# Reworking a minibinder against a hemerythrin domain-containing protein

A tyrosine, offering both a broad ring and a hydroxyl, marked the largely helical binding site on this target, a hemerythrin domain-containing protein from a Deltaproteobacteria bacterium. Every structure and binding outcome here was predicted, and none was measured.

Target sequence: MLDLIDTLHAQHDEIAQIVDRVNDATTRGDVESVAKELDALATAVLAHLEVEDSRLYPALTRAAERTQLEVPAKIARTYEHNMQTISIALKAFLEKYSHSFVLDDFKRDWPLVCQLLTDRIASEEQTLYPLYTSWVGGET

Starting 71-residue binder: PPPPPPDDDDDFRRFLRNAQARFFRDLESALDELFRFLRHNPHGGGPPGRDIVKFIAANLLDFLRNRRRRR

Here is the predicted structure of the unmutated complex.
Amino acid sequence: MLDLIDTLHAQHDEIAQIVDRVNDATTRGDVESVAKELDALATAVLAHLEVEDSRLYPALTRAAERTQLEVPAKIARTYEHNMQTISIALKAFLEKYSHSFVLDDFKRDWPLVCQLLTDRIASEEQTLYPLYTSWVGGET
Amino acid sequence: PPPPPPDDDDDFRRFLRNAQARFFRDLESALDELFRFLRHNPHGGGPPGRDIVKFIAANLLDFLRNRRRRR
């Protein structure tokens, strides 16, 4: 059984693979495959956010309460609050492209969504997840 | 809660760019808070968790610097 951080990394890898498939389909002009892979992306991202919301952030909140470390708690809250903005943006993007759409509009929007996802994933792996490991793991 | 995304395509792209910019502004603000904490607690005899703050500040600083190189 994978621990929480291993699970979150595996979900990031799955999301990255789906993003690659969207990119490949876009290059081919394969609108049907783009739509299919966007459905897969929505499923994977929502499942990932649910794991963060149900397991990661509650553990960080408990660690903040136990240790009274306000500044690291502010980091965790920053990520948690920005998750709402990213979730809203992603849901709106996927709804916009869930039916017939203009490929040129998709090509203008999609790189911005990729950048949002990629930067969030990188920052989580480089900052948020190490905070969890050191803060939650270091309290034994 | 964050405002809903706009309906217009140009407004939607602007919403995405603003969301990205806000994310990085929030992270830079958080880094400033971490450095303020470290300045006011310069020795290991300070509040518990100084080592955690130092570790996370280094990681966040490195992330923000790497983002600037990718631009």
């Amino acid at each position: 059984m994978l621990d929480l951080i291993d699970t979150l990394h595996a979900q990031h890898d799955e999301i990255a693979q789906i993003v690659d498939r969207v990119n490949d389909a876009t290059t081919r002009g394969d609108v049907e495959s783009v739509a299919k892979e966007l459905d897969a992306l929505a499923t994977a991202v929502l499942a990932h956010l649910e794991v963060e919301d149900s397991r990661l952030y509650p553990a960080l909140t408990r660690a903040a309460e136990r240790t009274q470390l306000e500044v690291p708690a502010k980091i965790a809250r920053t990520y948690e609050h920005n998750m709402q903005t990213i979730s809203i943006a992603l849901k709106a993007f996927l709804e916009k492209y869930s039916h017939s759409f203009v490929l040129d509009d998709f090509k203008r929007d999609w790189p911005l969504v990729c950048q949002l996802l990629t930067d969030r994933i990188a920052s989580e792996e480089q900052t948020l997840y190490p905070l969890y490991t050191s803060w939650v793991g270091g309290e034994t | 809660p964050p405002p809903p995304p706009p309906d217009d395509d140009d407004d939607f792209r602007r919403f995405l760019r603003n969301a990205q910019a806000r994310f990085f502004r929030d992270l830079e603000s958080a880094l400033d808070e971490l450095f303020r904490f470290l300045r006011h607690n310069p020795h290991g005899g300070g509040p518990p968790g100084r080592d955690i703050v130092k570790f996370i500040a280094a990681n966040l600083l490195d992330f923000l610097r790497n983002r600037r190189r990718r631009r």

The binder's first helix ran from target K96 to V71, resting F23 and L27 against that tyrosine, Y79. Its second helix lay along target A122 to W135. Each mutant was compared with the template, the best design up to that point. All changes were made in the binder.

## F24M+E33K+F55M+F63Y

Introduced into the template, F24M+E33K+F55M+F63Y produced a large loss in predicted binding. No reliable pose emerged. E33 had formed a salt bridge with target K74, so lysine there may have brought repulsion. However, the replaced phenylalanines had also touched the target, at D119, P130 and S123 among other places, so the cause stayed open.

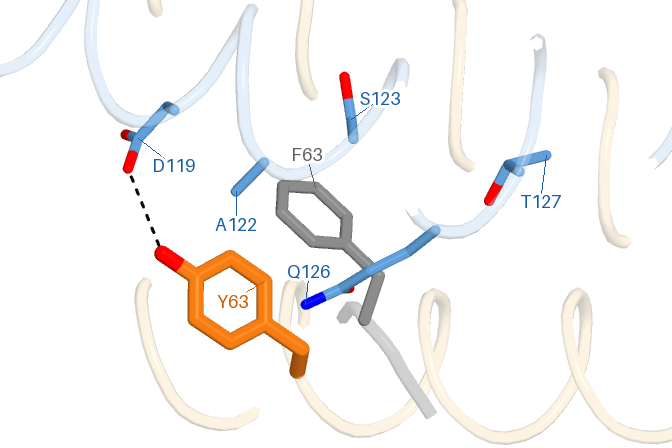
F63Y near target A122, S123 and Q126, with the old side chain gray, the new one orange and target residues blue. Throughout, dashed lines are the polar contacts of just the one model drawn; some don't hold up in repeat predictions, and the text doesn't count them.

## D9V+F12N+L60V

Judged against the template, the modelled hold of D9V+F12N+L60V was far looser. In the first helix, valine could not keep D9's salt bridge to target K96. F12 had covered target A92, F93 and D109, whereas the small, polar asparagine only grazed A89 and F93. V60 met target T127, but the whole pose shifted, plausibly because that first-helix anchorage had weakened.

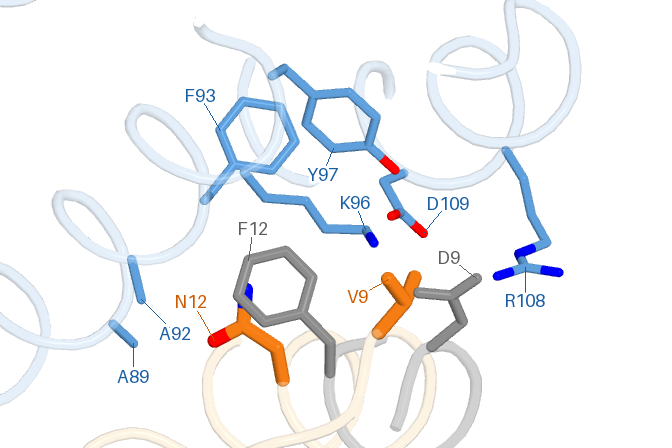
F12N and D9V near target A92, F93, K96 and D109.

## P5R+I56L+F63Y

For P5R+I56L+F63Y, the predicted binding call was much weaker than for the template. The mutant could not be placed with confidence. P5 had touched target I88 and A92, I56 had touched L131, and F63 had lain across A122, S123 and Q126. F63Y was common to both unplaced mutants, suggesting, without proving, that an added hydroxyl fitted poorly there.

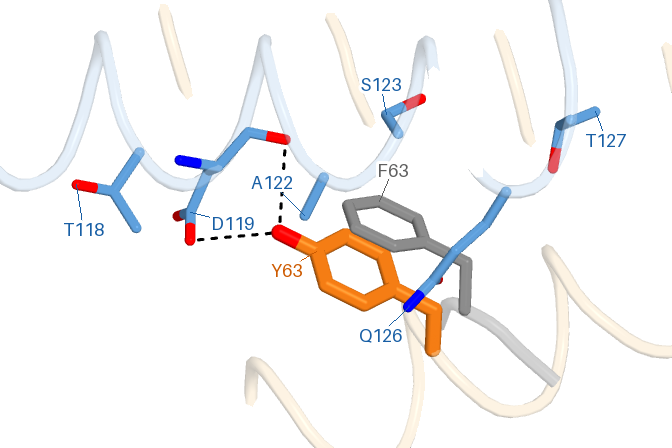
F63Y beside target D119, A122, S123 and Q126.

## F15I+Q20Y+P48F+L60Y

On this prediction, F15I+Q20Y+P48F+L60Y would make binding much weaker. I15 still touched target A89, Y20 hydrogen-bonded to Q115 and D119, and F48 spread across L69, P72, S134 and W135. Y60 found no lasting partner, and the binder's N-terminal loop lost its grip on target I88. These contacts did not account for so large a drop.

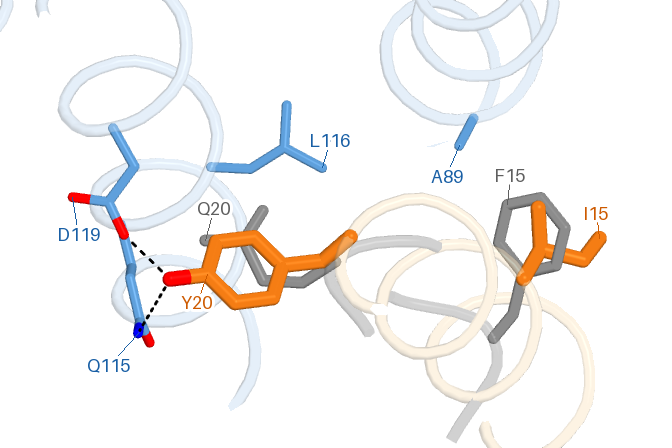
Q20Y and F15I with target A89, Q115, L116 and D119.

## F15W+L34F+N59S+D62L

F15W+L34F+N59S+D62L caused a large loss in computed binding to the target. No dependable pose was found. Bulkier rings had replaced F15, beside target A89, and L34, beside V71 and I75. In the second helix, N59 and D62 had hydrogen-bonded to target Q126, which leucine's side chain cannot do. Crowding or lost polar contacts could each have contributed.

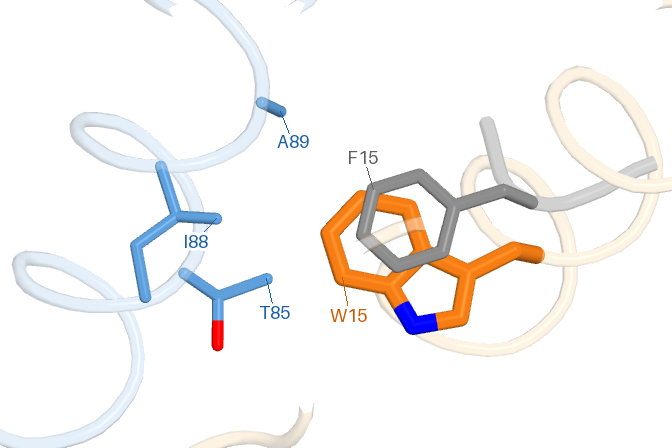
F15W next to target T85, I88 and A89.

## P1S+P2Y+P48R

Against the template, the predicted hold of P1S+P2Y+P48R was firmer. Position 1 stayed free of the target, and Y2 gave up proline's contacts with target Q84, T85 and I88. In the second helix, P48 had only brushed target L69, while the long arginine donated a hydrogen bond to the W135 backbone and touched G138. That seemed the likeliest source of the gain. This mutant became the template.

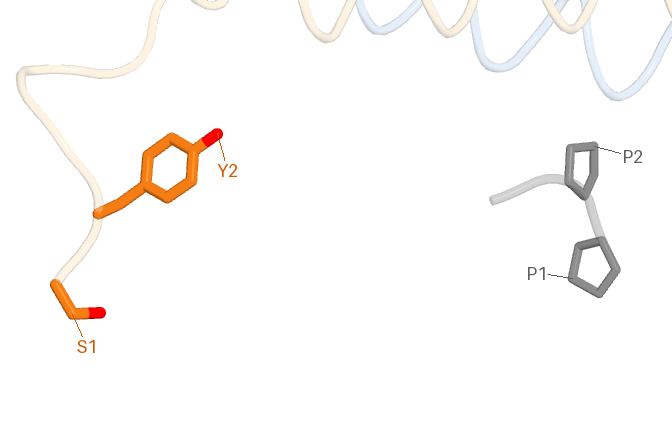
P2Y and P1S, with the old binder laid onto the new pose and no target residue close enough to draw.

## D8S+L34A+V53M

The computed binding call for D8S+L34A+V53M was weaker than for the template. Position 8 had no stable contact either way, and M53 added target V71 to valine's contact with P72. L34 had covered target V71 and I75, but alanine scarcely reached V71. Binder A30 and I56 now touched I75, apparently without making up for the missing leucine.

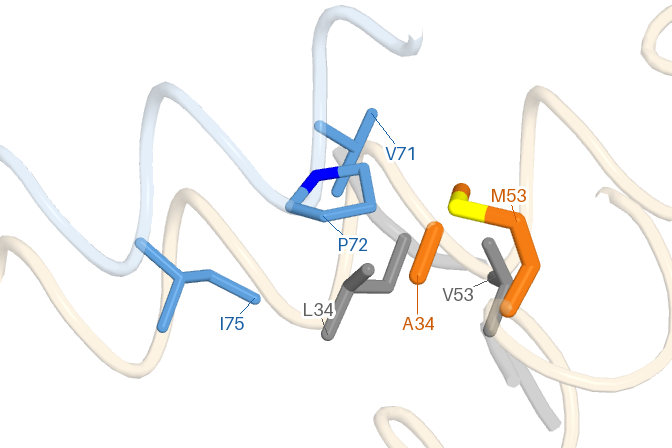
V53M and L34A facing target V71, P72 and I75.

## D9Q+L34F+L60F

By prediction, D9Q+L34F+L60F would make binding far weaker. Q9 exchanged the salt bridge with target K96 for hydrogen bonds to D105, R108 and D109. F34 reached target W135 but left I75, and F60 only skimmed T127. Binder F37 and V53 also lost target V71 and P72, respectively, suggesting that the ring at 34 disturbed its neighbours.

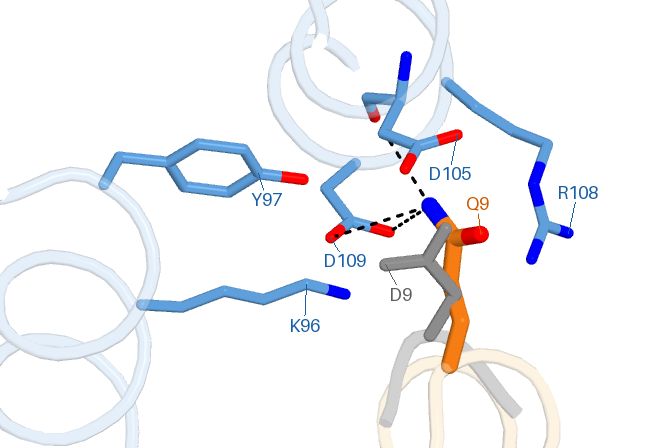
D9Q among target K96, D105, R108 and D109.

## Q20N+F55R+I56L

Introduced into the template, Q20N+F55R+I56L produced a gain in predicted binding. The shorter N20 kept the hydrogen bond to target D119 and touched L116. R55 gave up target P130, but L56 reached P72 and I75 as well as L131, probably filling that nonpolar patch better. Binder R67 gained a salt bridge to D119, while N59 and D62 lost their hydrogen bonds to target Q126. All three changes were kept, including I56L, earlier part of a losing combination.

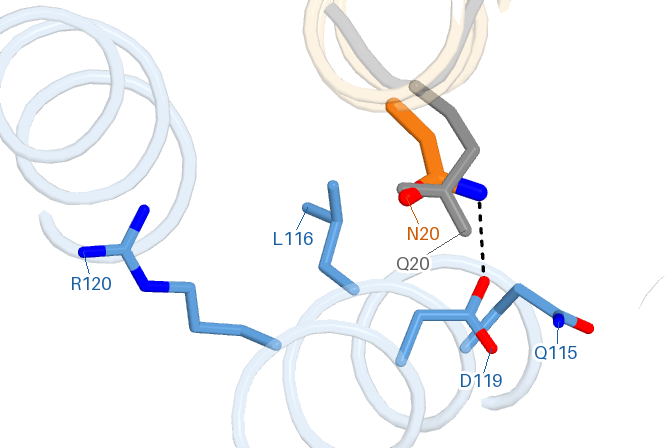
Q20N with target Q115, L116, D119 and R120.

## F12L+N59A+R67W

Judged against the template, the modelled hold of F12L+N59A+R67W was neither firmer nor looser. L12 preserved the nonpolar contacts with target A92 and F93, though not those with K96 and D109. Position 59 remained marginal near target Q126. W67 replaced the salt bridge to target D119 with a hydrogen bond, which its indole NH can donate. The template stayed as it was.

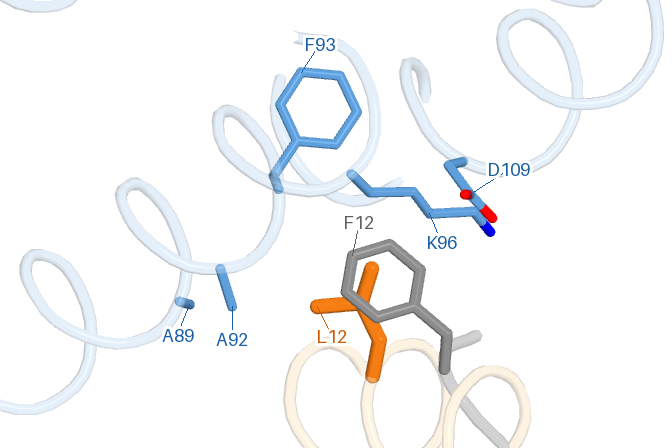
F12L near target A92, F93, K96 and D109.

## L56M+F63S+R67N

For L56M+F63S+R67N, the predicted binding call was sharply weakened. M56 retained target I75 and L131 but lost P72. S63 hydrogen-bonded to target Q126 yet left A122 and S123 uncovered, and the short N67 no longer engaged D119. Binder R48 also lost its hydrogen bonds to the target backbone, consistent with a loosening along the second helix.

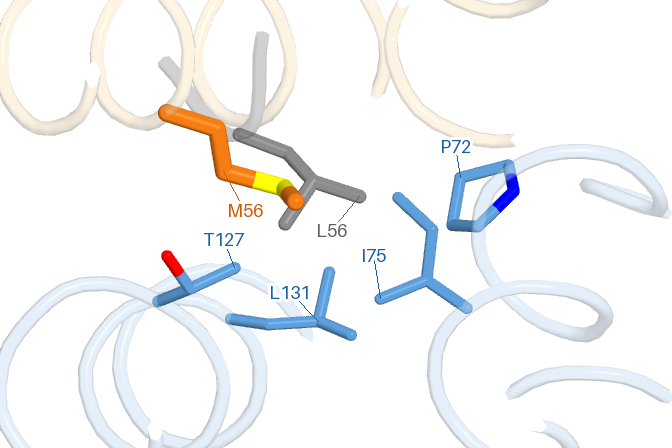
L56M amid target P72, I75, T127 and L131.

## P5R+L16I+F37W+R67W

On this prediction, P5R+L16I+F37W+R67W would make binding stronger. R5 gave up only a faint touch on target A92, and I16 kept leucine's contacts with A89 and L112. The larger W37 extended from target V71 to L69, while W67 again hydrogen-bonded to D119. Wider nonpolar cover at 37 may have helped, though no change was isolated. All four entered the template.

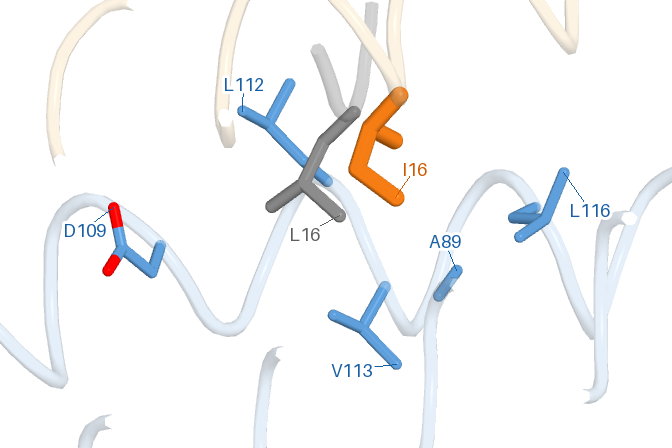
L16I beside target A89, L112, V113 and L116.

## L27M+L34Y+I52Y

In the template background, L27M+L34Y+I52Y produced a large loss in computed binding. M27 added target I75 and T78 to its contact with Y79. However, Y34 lost target I75, and Y52 left W135, which isoleucine had rested against, to graze P130. Polar-tipped rings seemed a poor match for surfaces that branched aliphatic side chains had covered.

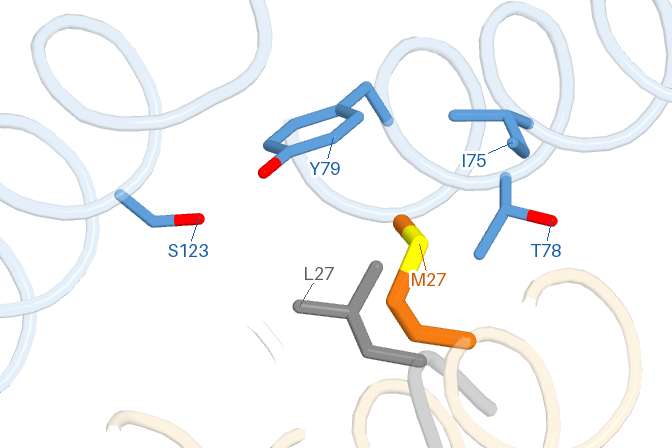
L27M with target I75, T78, Y79 and S123.

## F15L+F23Y+L27Q

Compared with the template, the predicted hold of F15L+F23Y+L27Q was looser. L15 kept target I88 and A89 but lost T85. Y23 left target T78 and hydrogen-bonded to S123, while Q27 hydrogen-bonded to Y79. Polar groups must shed water to form such bonds, so they may have been a poor trade for nonpolar cover around the target tyrosine.

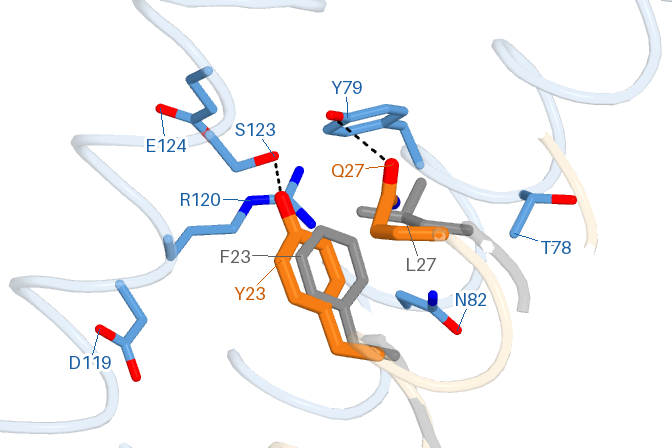
F23Y and L27Q around target T78, Y79, N82 and S123.

## R13E+R22L+D26E

The computed binding call for R13E+R22L+D26E was essentially unchanged. E13 still touched target L112, losing both the salt bridge to D109 and the like-charge approach to R108, which binder D9 now paired with. Position 22 stayed off the interface, and the longer E26 settled against target T78. Gains and losses seemed to cancel, and the template was retained.

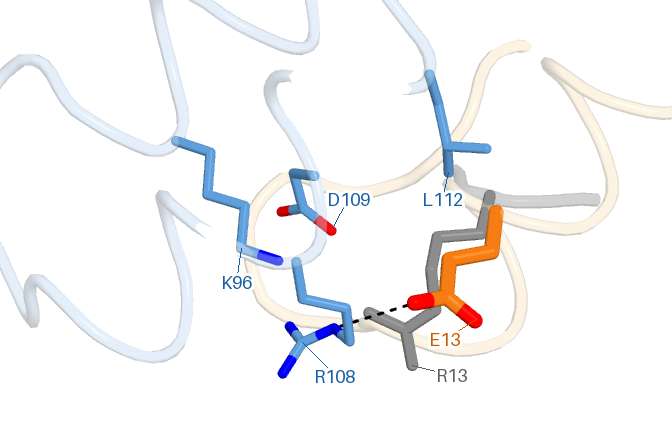
R13E near target R108, D109 and L112.

## P3L+D26L+A30L

According to the prediction, P3L+D26L+A30L would strengthen binding. L3 gave the N-terminal loop a contact with target I88. In the first helix, L26 lay against target T78, which aspartate had hardly reached, and L30 covered K74 as well as I75. Leucine plausibly suited the threonine's methyl group and the lysine's hydrocarbon stem, outweighing binder W37's lost contact with target V71. These changes were carried forward.

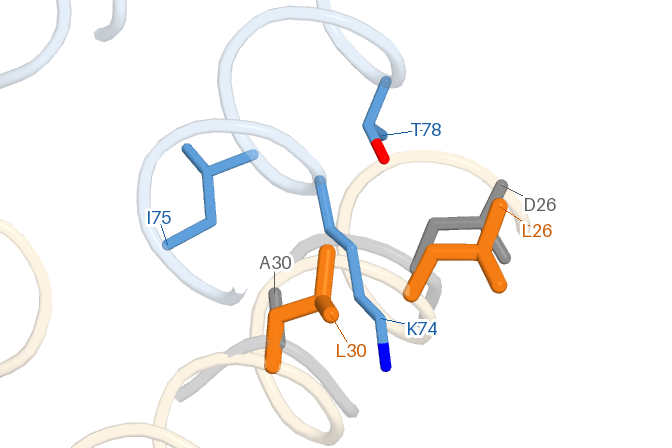
A30L and D26L against target K74, I75 and T78.

## R13L+A19V+F23H+L34E

Introduced into the template, R13L+A19V+F23H+L34E produced a loss in predicted binding. L13 lost the salt bridge to target D109 and only brushed L112, while V19 reached I86 and L116. H23 kept target T78, Y79 and N82 with a more polar ring. E34 lost target P72 and set a carboxylate against V71 and I75, where shielding a charge from water was probably costly.

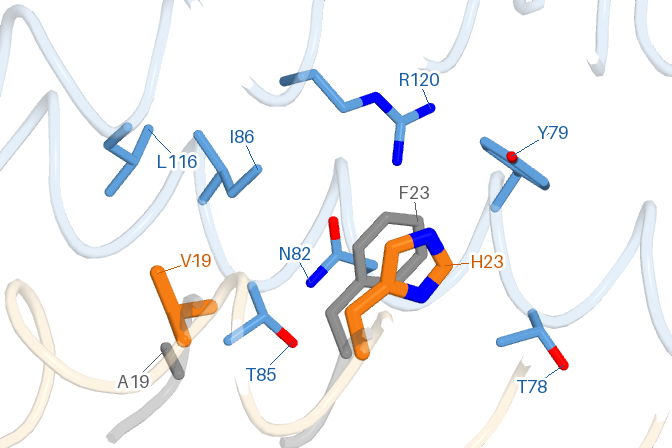
F23H and A19V with target Y79, N82, I86 and L116.

## F12L+F15L+F23I+F24Y

Judged against the template, the modelled hold of F12L+F15L+F23I+F24Y was much looser. L12 still met target F93, and L15 still met A89. I23 abandoned target T78, Y79 and N82 for I86, D119 and R120. Y24 lost target D119 and S123, and binder N20 lost its hydrogen bond to D119. Since F12L had appeared in a neutral mutant, the disruption around 23 and 24 was the likelier cause.

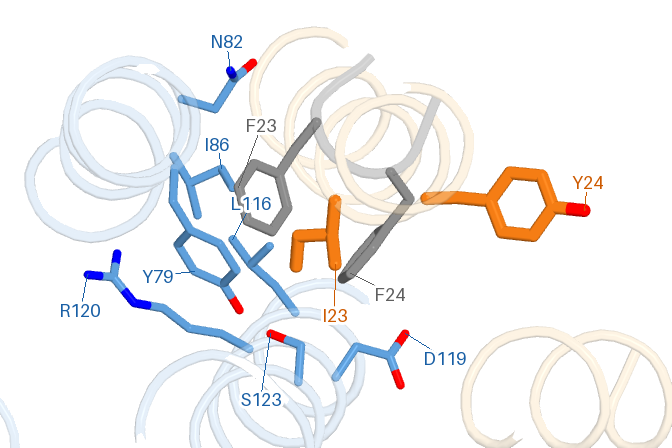
F23I and F24Y among target Y79, I86, D119 and S123.

## G44S+D51R+R69A

For G44S+D51R+R69A, the predicted binding call was about the same as for the template. Position 44, in a loop, and positions 51 and 69, in the second helix, made no persistent target contact before or after. Binder F12 and F15 picked up contacts elsewhere without clear benefit, and the changes were not kept.

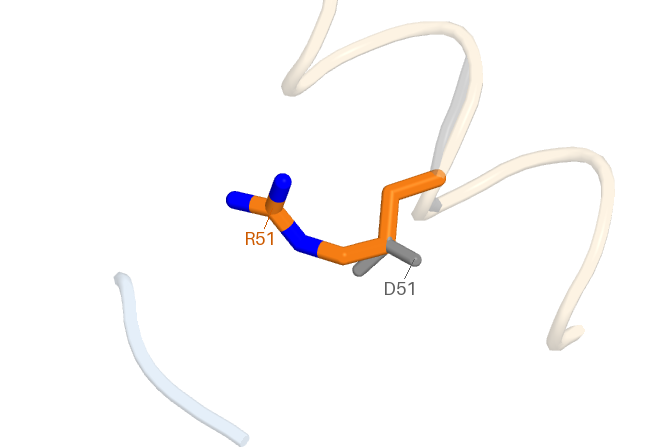
D51R, with no target residue close enough to draw.

## What the predictions favored

The best design combined P1S+P2Y+P48R, Q20N+F55R+I56L, P5R+L16I+F37W+R67W and P3L+D26L+A30L. Its predicted binding was far better than the starting binder's, and its interface was modelled with confidence.

Final sequence: SYLPRPDDDDDFRRFIRNANARFFRLLESLLDELFRWLRHNPHGGGPRGRDIVKRLAANLLDFLRNWRRRR

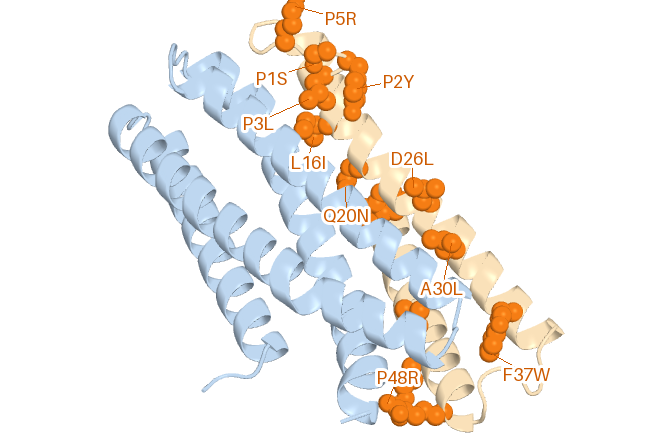
The final complex, target pale blue and binder pale orange, with side chains that differ from the start shown as orange spheres.

Because changes always came in groups, the preferences at single positions remained inferences. The predictions favored a continuous nonpolar face along the first helix: phenylalanine at 23 and leucines at 26 and 27 around target T78 and Y79, leucines at 30 and 34 over I75, and tryptophan at 37 beside L69. Nearer the N-terminus, F15 and I16 covered target A89, and position 12 suited a sizeable hydrophobic residue against F93. On the second helix, the favored residues were I52 against target W135, L56 between P72, I75 and L131, and F63 across A122, S123 and Q126.

The favored polar contacts joined binder D9 and E33 to target K96 and K74, N20 and W67 to target D119, and R48 to the target backbone at W135.

The changes to avoid were smaller, aromatic or charged substitutes for L34, replacements of F23 or F63, and added polarity around target Y79. Every mutant that altered D9, F15, F24 or L60 also lost predicted binding. Extra hydrogen bonds did not rescue mutants that gave up fitted nonpolar contacts.